# Mutations at the interface of a nanobody designed against Mnod_0024

A helical alanine, with four binder side chains gathered around it, marked the site on the UPF0102 protein Mnod_0024 from Methylobacterium nodulans. Arginines flanked it, and a short strand and the C-terminal tail lay nearby.

Target sequence: MTRTDDPAARRRRATYLRGHGAERLALLALLLKGYRPLARRFAAAGGEIDLVMRRGSVIAFVEVKARPTLDAAAAAIDARKRRAFSRAARAWIARHPWSAGLTLRADAVFVAPRRWPRHLVSAFDLEPS

Starting nanobody (VHH): EVQLVESGGGVVQPGGSLRLSCAASGFTPSDPDTYWYRQAAGIERELIAAIEDPKNTEYVDSVKGRFTISRDNSENTMYLQMNSLRAEDTGLYYCARILKLRGSGNQTTYKVSWGQGTLVTVSS

The two are predicted to dock like this:
């Protein structure tokens, strides 16, 4: 098999999946589902949330994960990441207290080359402080 | 249910200092996330300082370097030390906690639990 893939093609694939590319595809997938963005790359309390999205009475805190394939999408988000993500979510709510009382979720979106993003609703439970 | 009581407000001249206290009662985790908000007349309540697990502190730019949030877990009390006070710091100061309320499945609702507030007036 071509472990010696064209380096330029591999770099283009990596660029497509990194940073803005993967996040933009995740955002597009969520927009088509009726979500509206509230924040991007929100960092606080030692954690980071890639997208904060709203649909109706639900706020989804979204982790975007770029993967070589969607098969890796089954990998769990480890406990340290979940704790940091939850701290950032609570920090976001502290800055937007109007959002208390809405339904809050932690979602994941997995992005792989040449595949439509996979949205995993309620990927894990948000933790209390 | 957690109940929060703020104290330590008062009248102070510009450049002065005050120390606010927030006493918590009810069930309290050992290192709870805790927040200070302020509300000036005609303005929405704004977050100004936070202590979050694992003891991370954050401040809005307008108070950074002048205010210090701290916590005394043995007394279930937290503090806001306010130095170099300015007229624009005048307002009602609240401490708060964010409580998780369980929902169906992996859905969550949070509630902000507020104290009654303590008034700070900075005037010459």
């Amino acid at each position: 098999m071509t472990r010696t893939d064209d380096p330029a093609a591999r770099r283009r694939r990596a660029t497509y999946l990194r940073g803005h590319g993967a996040e933009r595809l995740a955002l597009l997938a969520l927009l088509l589902k009726g979500y509206r963005p509230l924040a991007r790359r929100f960092a606080a309390a030692g954690g980071e949330i890639d997208l904060v999205m709203r649909r109706g009475s639900v706020i989804a805190f979204v982790e975007v994960k770029a993967r070589p394939t969607l098969d890796a999408a089954a990998a769990a988000i480890d406990a340290r990441k979940r704790r940091a993500f939850s701290r950032a979510a609570r920090a976001w709510i502290a800055r937007h207290p109007w959002s208390a009382g809405l339904t809050l979720r932690a979602d994941a979106v997995f992005v792989a080359p040449r595949r439509w993003p996979r949205h995993l609703v309620s990927a894990f439970d948000l933790e209390p402080s | 249910e957690v109940q929060l009581v703020e104290s330590g407000g008062g009248v102070v001249q510009p450049g002065g200092s005050l120390r606010l206290s927030c006493a918590a009662s009810g069930f309290t985790p050992s290192d709870p996330d805790t927040y200070w908000y302020r509300q000036a007349a005609g303005i929405e309540r704004e977050l100004i300082a936070a202590i979050e697990d694992p003891k991370n502190t954050e401040y809005v730019d307008s108070v950074k370097g002048r205010f210090t949030i701290s916590r005394d877990n043995s007394e279930n009390t937290m503090y806001l030390q306010m130095n170099s006070l300015r007229a624009e710091d005048t307002g009602l100061y609240y401490c708060a906690r964010i409580l998780k309320l369980r929902g169906s499945g992996n859905q969550t609702t949070y509630k902000v639990s507020w104290g009654q507030g303590t008034l700070v007036t900075v005037s010459s």

All structures and changes in binding were computed, not measured. Numbering runs sequentially along each chain and follows no antibody scheme. Mutated residues are always the binder's, and the partners they contact are the target's.

Initially, binder Y35, Y37, L47 and I98 surrounded that alanine, A94, while CDR3 reached the strand and tail. Each variant was made from and compared with the best design so far, called the reference.

## 1. D33→Y, V112→F

In CDR1, D33 formed a salt bridge with target R90 and touched S129, while V112 in CDR3 grazed P97 and A100. Predicted binding was about flat. Y33 hydrogen-bonded to R90, and F112 lay against I93, P97 and A100. Added packing may have offset the loss of salt bridges from binder D33 and E58.

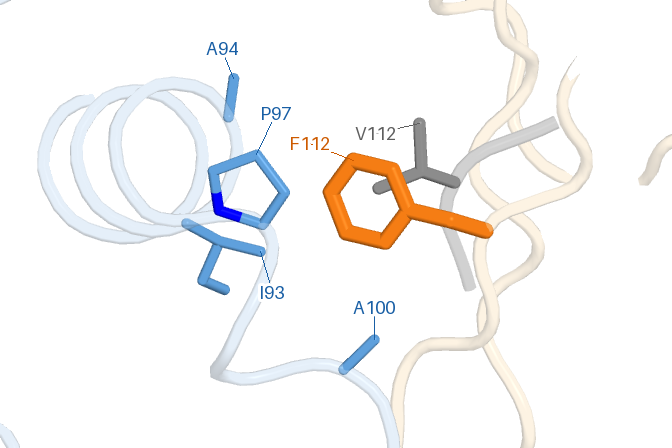
V112→F beside target I93, P97 and A100, with the old side chain gray, the new one orange and target residues blue. Throughout, dashed lines are the polar contacts of just the one model drawn; the text goes by what most predictions agree on, which may be fewer bonds.

## 2. Y110→R

Y110 in CDR3 rested against target R90, I93 and L104 and hydrogen-bonded to the E127 backbone. Arginine was predicted to strongly disfavor complex formation. No reliable pose emerged, but a charge probably suited the nonpolar I93 and L104 poorly.

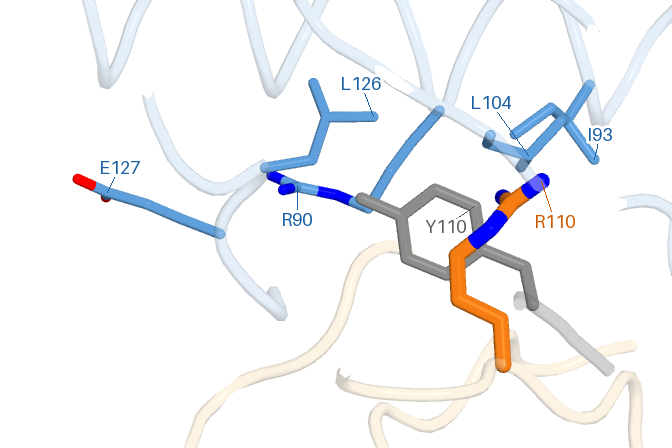
Y110→R laid onto the reference pose, near target R90, I93 and L104.

## 3. V112→Y

Binder V112 only skimmed target P97 and A100. The tyrosine variant was predicted to be a far worse binder than the reference. It could not be placed with confidence, so no contacts explained why it fared so differently from the variant containing F112.

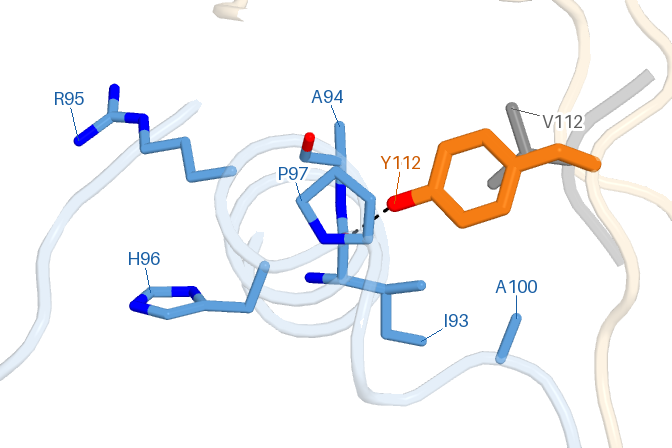
V112→Y near target I93, P97 and A100.

## 4. Y35→P

Y35 in CDR1 leaned on target A94. Carrying proline there, the binder was expected to bind far worse than the reference. P35 made no lasting contact, and CDR3 lost interactions with target I93 and D125. Proline lacks both the aromatic ring and a backbone NH, and may have distorted the support for that loop.

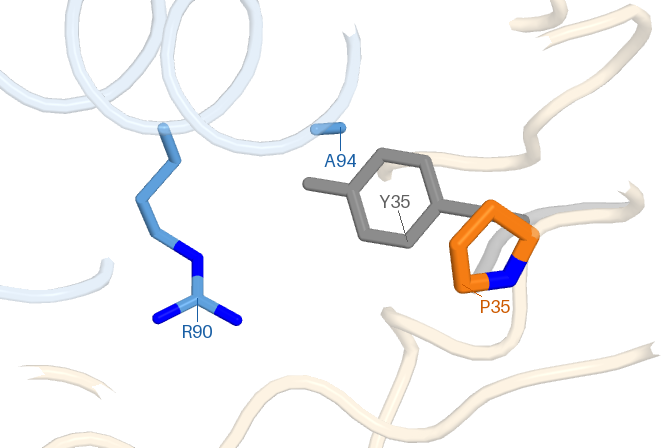
Y35→P facing target R90 and A94.

## 5. T109→L

T109 in CDR3 touched target G101. As modelled, the leucine variant engaged the target less strongly than the reference did. L109 met T103 instead. A small polar side chain may have better suited the target backbone leading into the strand.

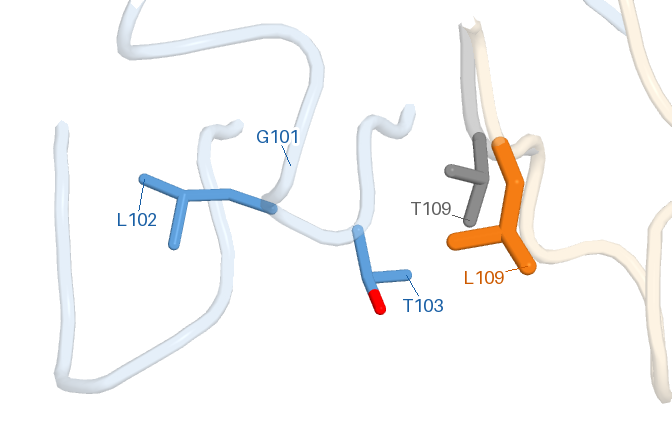
T109→L alongside target G101, L102 and T103.

## 6. K100→L

K100 in CDR3 paired with target D125, hydrogen-bonded to the L126 backbone and touched P128. With leucine, the binder was predicted to bind more avidly, and this variant became the reference. L100 packed against R90 and P128, and binder E52 gained a salt bridge with R95. Nonpolar packing was perhaps worth more here than an ion pair, particularly near the positive R90.

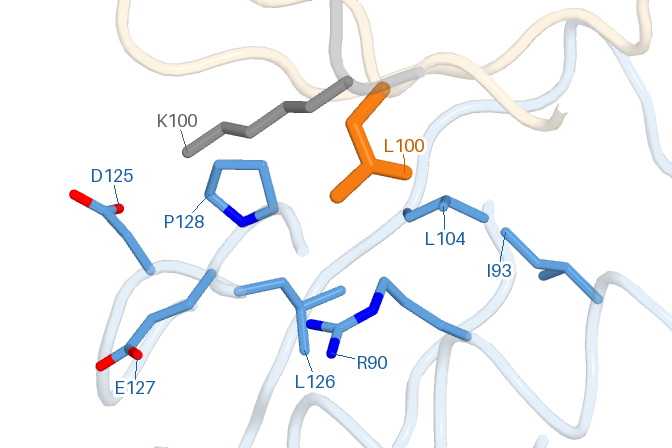
K100→L among target R90, D125, L126 and P128.

## 7. E52→D, R102→A, T109→H

E52 in CDR2 touched target A45 and A91 and paired with R95. In CDR3, R102 contacted D125 and the L126 backbone, and T109 brushed G101 through T103. Predicted binding went down. The shorter D52 lost the R95 salt bridge, A102 held no steady contact, and H109 met T103. Lost polar contacts were a plausible cause, although no mutation was isolated.

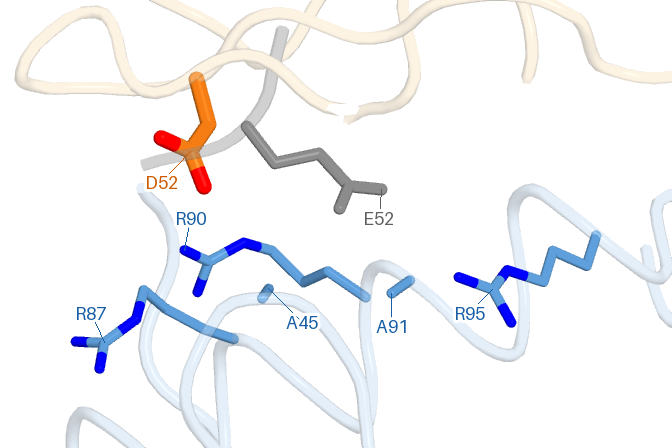
E52→D near target A45, A91 and R95.

## 8. P54→L, N106→T, T109→I

P54 in CDR2 rested on target R87, while in CDR3, N106 grazed D125 and T109 skimmed G101 through T103. Together, the mutations were computed to strongly disfavor complex formation. L54 and I109 found no stable partners, T106 remained marginal, and binder Y110 lost a hydrogen bond to the H96 backbone. A bulkier residue at 109 may again have contributed.

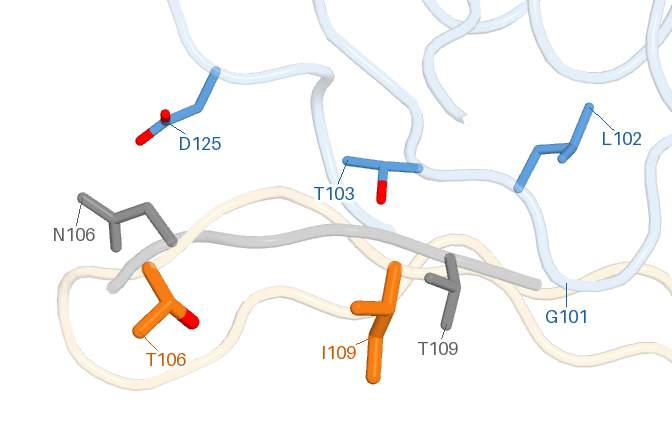
T109→I and N106→T near target G101, T103 and D125.

## 9. E52→K, I98→T

Binder E52 paired with target R95, and I98 in CDR3 covered I93 and A94. The variant was modelled as a far worse binder than the reference and gave no trustworthy pose. Repulsion from R95, poorer nonpolar packing on the helix, or both could have been responsible.

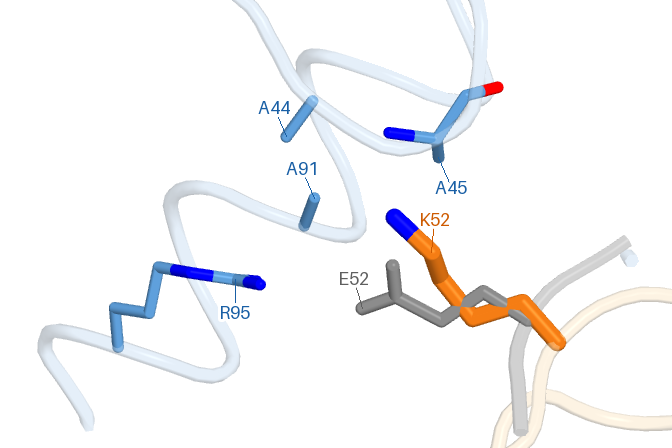
E52→K laid onto the reference pose, near target A45, A91 and R95.

## 10. P54→G, R102→K, T108→A

Binder P54 touched target R87, and R102 contacted D125 and L126. T108 in CDR3 met L104 through packing and a backbone-to-backbone hydrogen bond. Carrying all three mutations, the binder was predicted to bind better and became the reference. G54 left R87, K102 formed a salt bridge with D125, and A108 kept the backbone bond, which needs no particular side chain. The salt bridge may have helped, but the individual effects were unresolved.

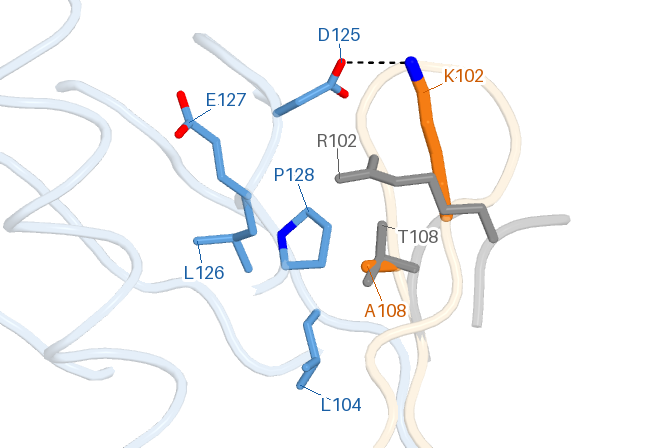
T108→A and R102→K with target L104, D125 and L126.

## 11. G103→K, N106→R

G103 in CDR3 had no steady partner, while N106 hydrogen-bonded to the target S122 backbone and touched F124 and D125. With both mutations, the binder was expected to bind more avidly, making it the new reference. K103 hydrogen-bonded to target T103, and R106 stretched along S122 through D125, bonding to the S122 and A123 backbones. Binder T109 and Y110 also gained bonds to the target backbone. The long side chains plausibly brought hydrogen-bond donors within reach of additional acceptors.

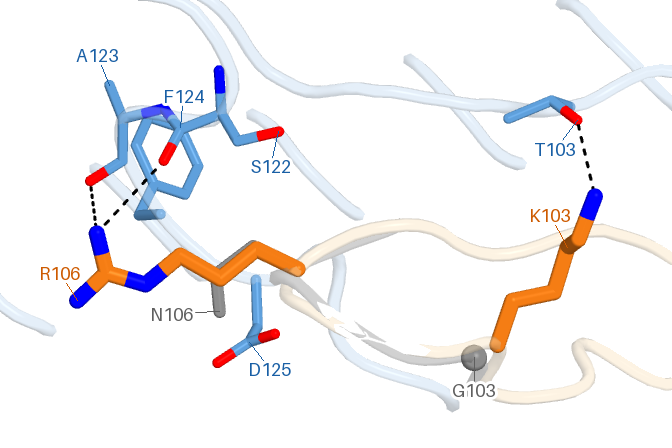
N106→R and G103→K with target T103 and S122 through D125.

## 12. E58→G, A108→P

E58 in CDR2 bonded to target R95 and the A45 backbone, and A108 paired backbones with L104. Predicted binding fell sharply, and no dependable pose was found. Glycine cannot form the salt bridge and proline cannot donate a backbone hydrogen bond, so either mutation might have been costly.

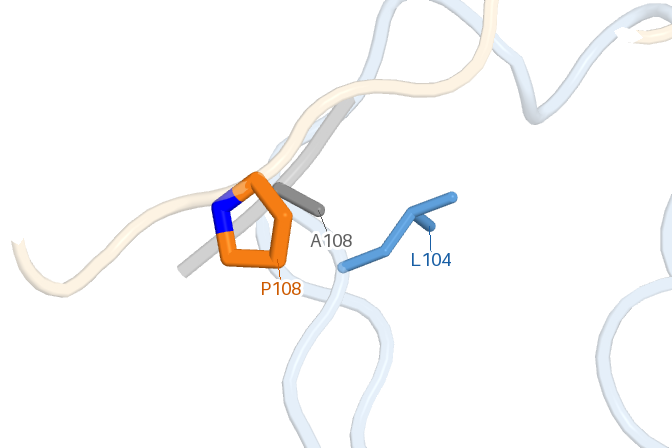
A108→P opposite target L104.

## 13. D53→L, Y110→L, V112→Y

D53 in CDR2 paired with target R87, Y110 contacted I93, L104 and the loop between them, and V112 grazed A100. The combination was predicted to disfavor complex formation. L53 touched A45 and R87 without a salt bridge, and L110 kept only I93. Y112 bonded to the I93 backbone and lay against P97 and A100. The smaller L110 may have made room for Y112, whose contacts apparently did not repay the losses.

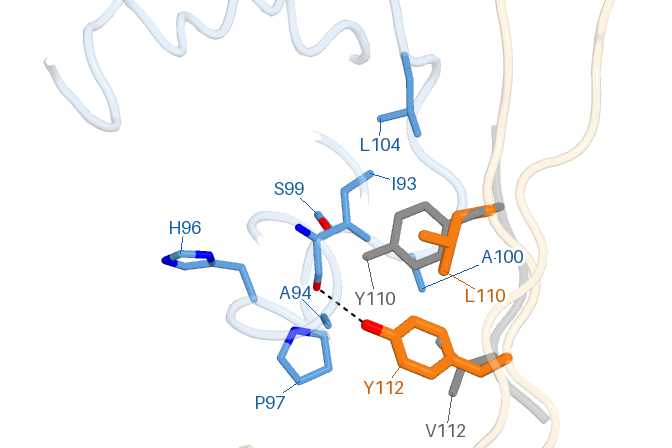
Y110→L and V112→Y near target I93, P97, A100 and L104.

## 14. R106→K

Binder R106 lay along the target tail, hydrogen-bonding to its backbone. The lysine variant was predicted to be about as good a binder as the reference, which was retained. K106 lost those bonds but still packed against S122, F124 and D125, suggesting that length and positive charge mattered more.

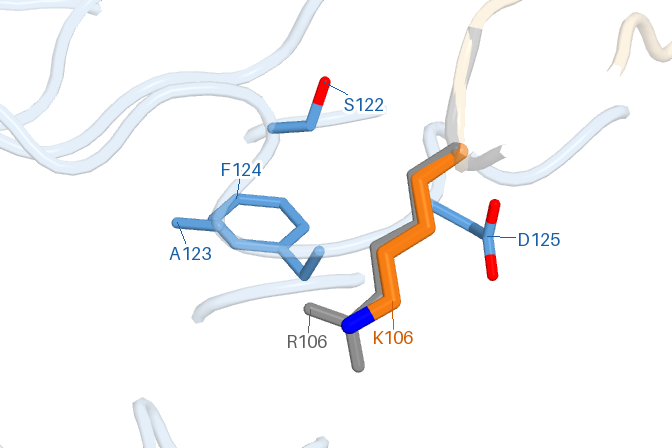
R106→K along target S122 through D125.

## 15. E58→D

Binder E58 engaged target R95 and the A45 backbone. Carrying aspartate, the binder was computed to bind much like the reference. The shorter acid kept only the R95 salt bridge, so the bond to A45 appeared dispensable.

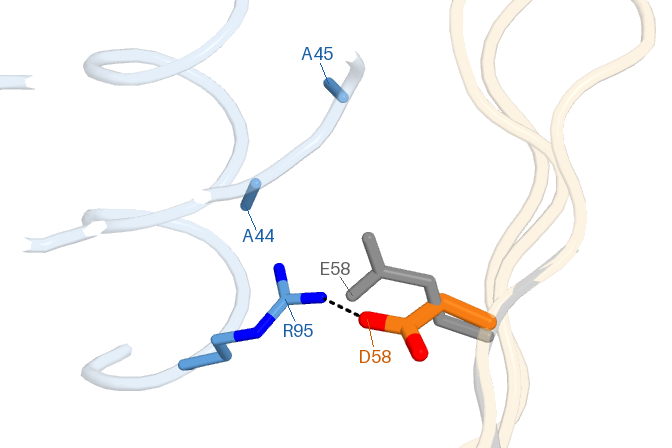
E58→D beside target A44, A45 and R95.

## 16. Y110→F

Binder Y110 packed against target I93, S99, A100 and L104, with hydrogen bonds to H96, S99, A100 and G101. In the prediction, the phenylalanine variant engaged the target about as strongly as the reference did. F110 preserved the packing and the G101 backbone bond, added P97 and lost the other bonds. The ring thus seemed more important than the hydroxyl.

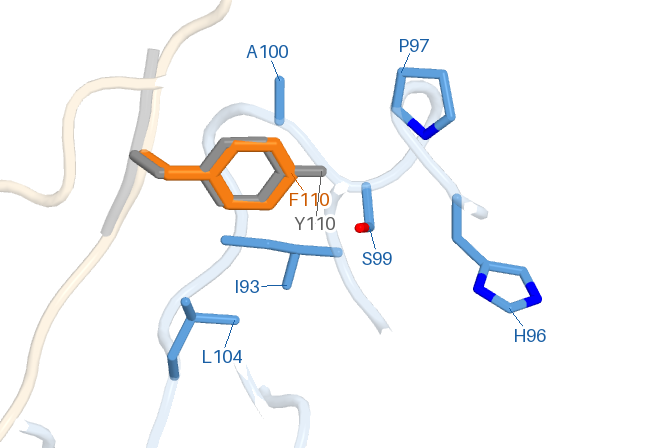
Y110→F among target I93, P97, S99, A100 and L104.

## 17. K103→G, R106→L

Binder K103 bonded to target T103, and R106 followed the tail. With both replaced, the binder was expected to bind far less avidly. G103 lost contact, L106 kept only S122 and F124, and binder T109 lost its bonds to the target backbone. Removing positive charge near the acidic tail may have contributed, although neither mutation was tested alone.

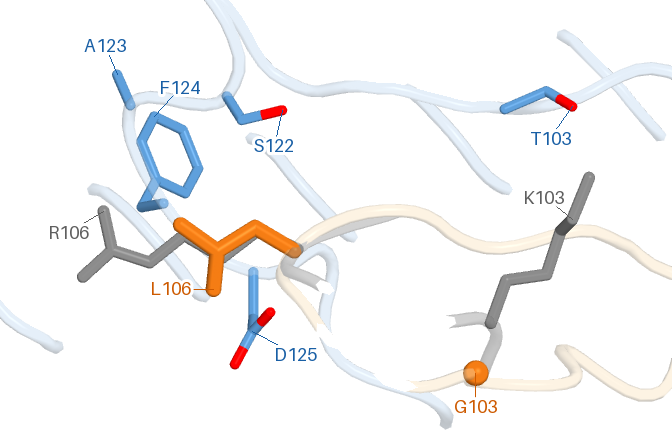
R106→L and K103→G with target T103, S122, F124 and D125.

## 18. G105→A

G105 in CDR3 made only glancing contact with target D125. Predicted binding stayed about level, and the reference stood. A105 was equally peripheral, although the binder R106 backbone gained a bond to D125. The added methyl probably had little to touch.

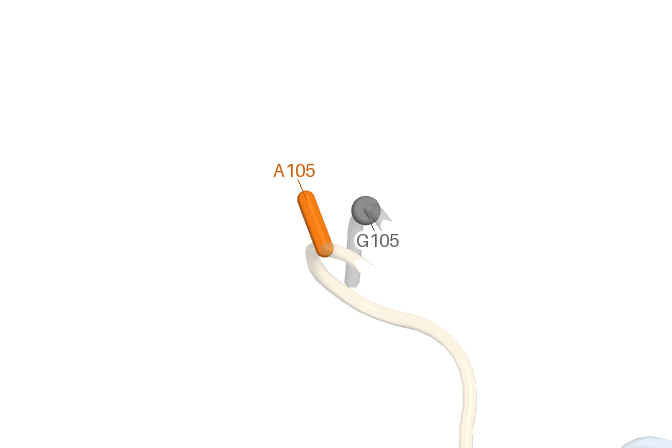
G105→A, with no target residue close enough to be drawn.

## The final design and the target's preferences

The best design was variant 11, which carried P54→G, K100→L, R102→K, G103→K, N106→R and T108→A. It was predicted to bind far better than the starting nanobody, and its interface was modelled with confidence.

Final sequence: EVQLVESGGGVVQPGGSLRLSCAASGFTPSDPDTYWYRQAAGIERELIAAIEDGKNTEYVDSVKGRFTISRDNSENTMYLQMNSLRAEDTGLYYCARILLLKKSGRQATYKVSWGQGTLVTVSS

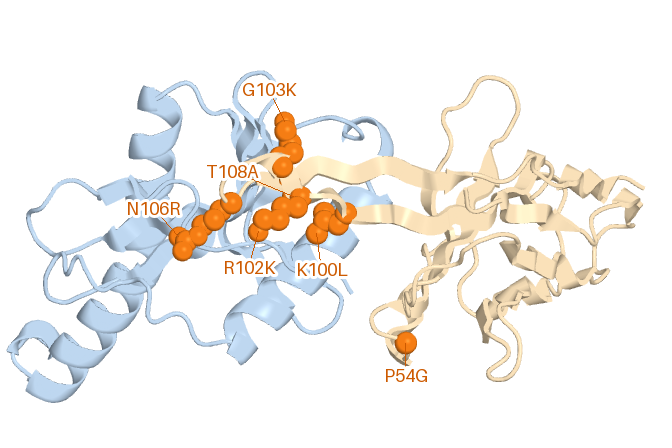
The final complex, with the target pale blue, the binder pale orange and side chains that differ from the start as orange spheres.

The predictions favored nonpolar cover for target I93 and A94, supplied by binder Y35, I98 and an aromatic ring at 110, either tyrosine or phenylalanine. Around this center, binder acids at 33, 53 and 58 met target R90, R87 and R95, and either acid served at 58. Along the strand and tail, they favored leucine at binder 100, backbone pairing at 108, threonine at 109 and a long cationic side chain at 106. Lysines at 102 and 103 were supported only in combination with other mutations.

The predictions argued against proline at binder 35, leucine at 109, arginine at 110 and tyrosine alone at 112. Less directly, combined mutations warned against shortening E52 or reversing its charge, pairing glycine at 58 with proline at 108, and removing the cations at both 103 and 106.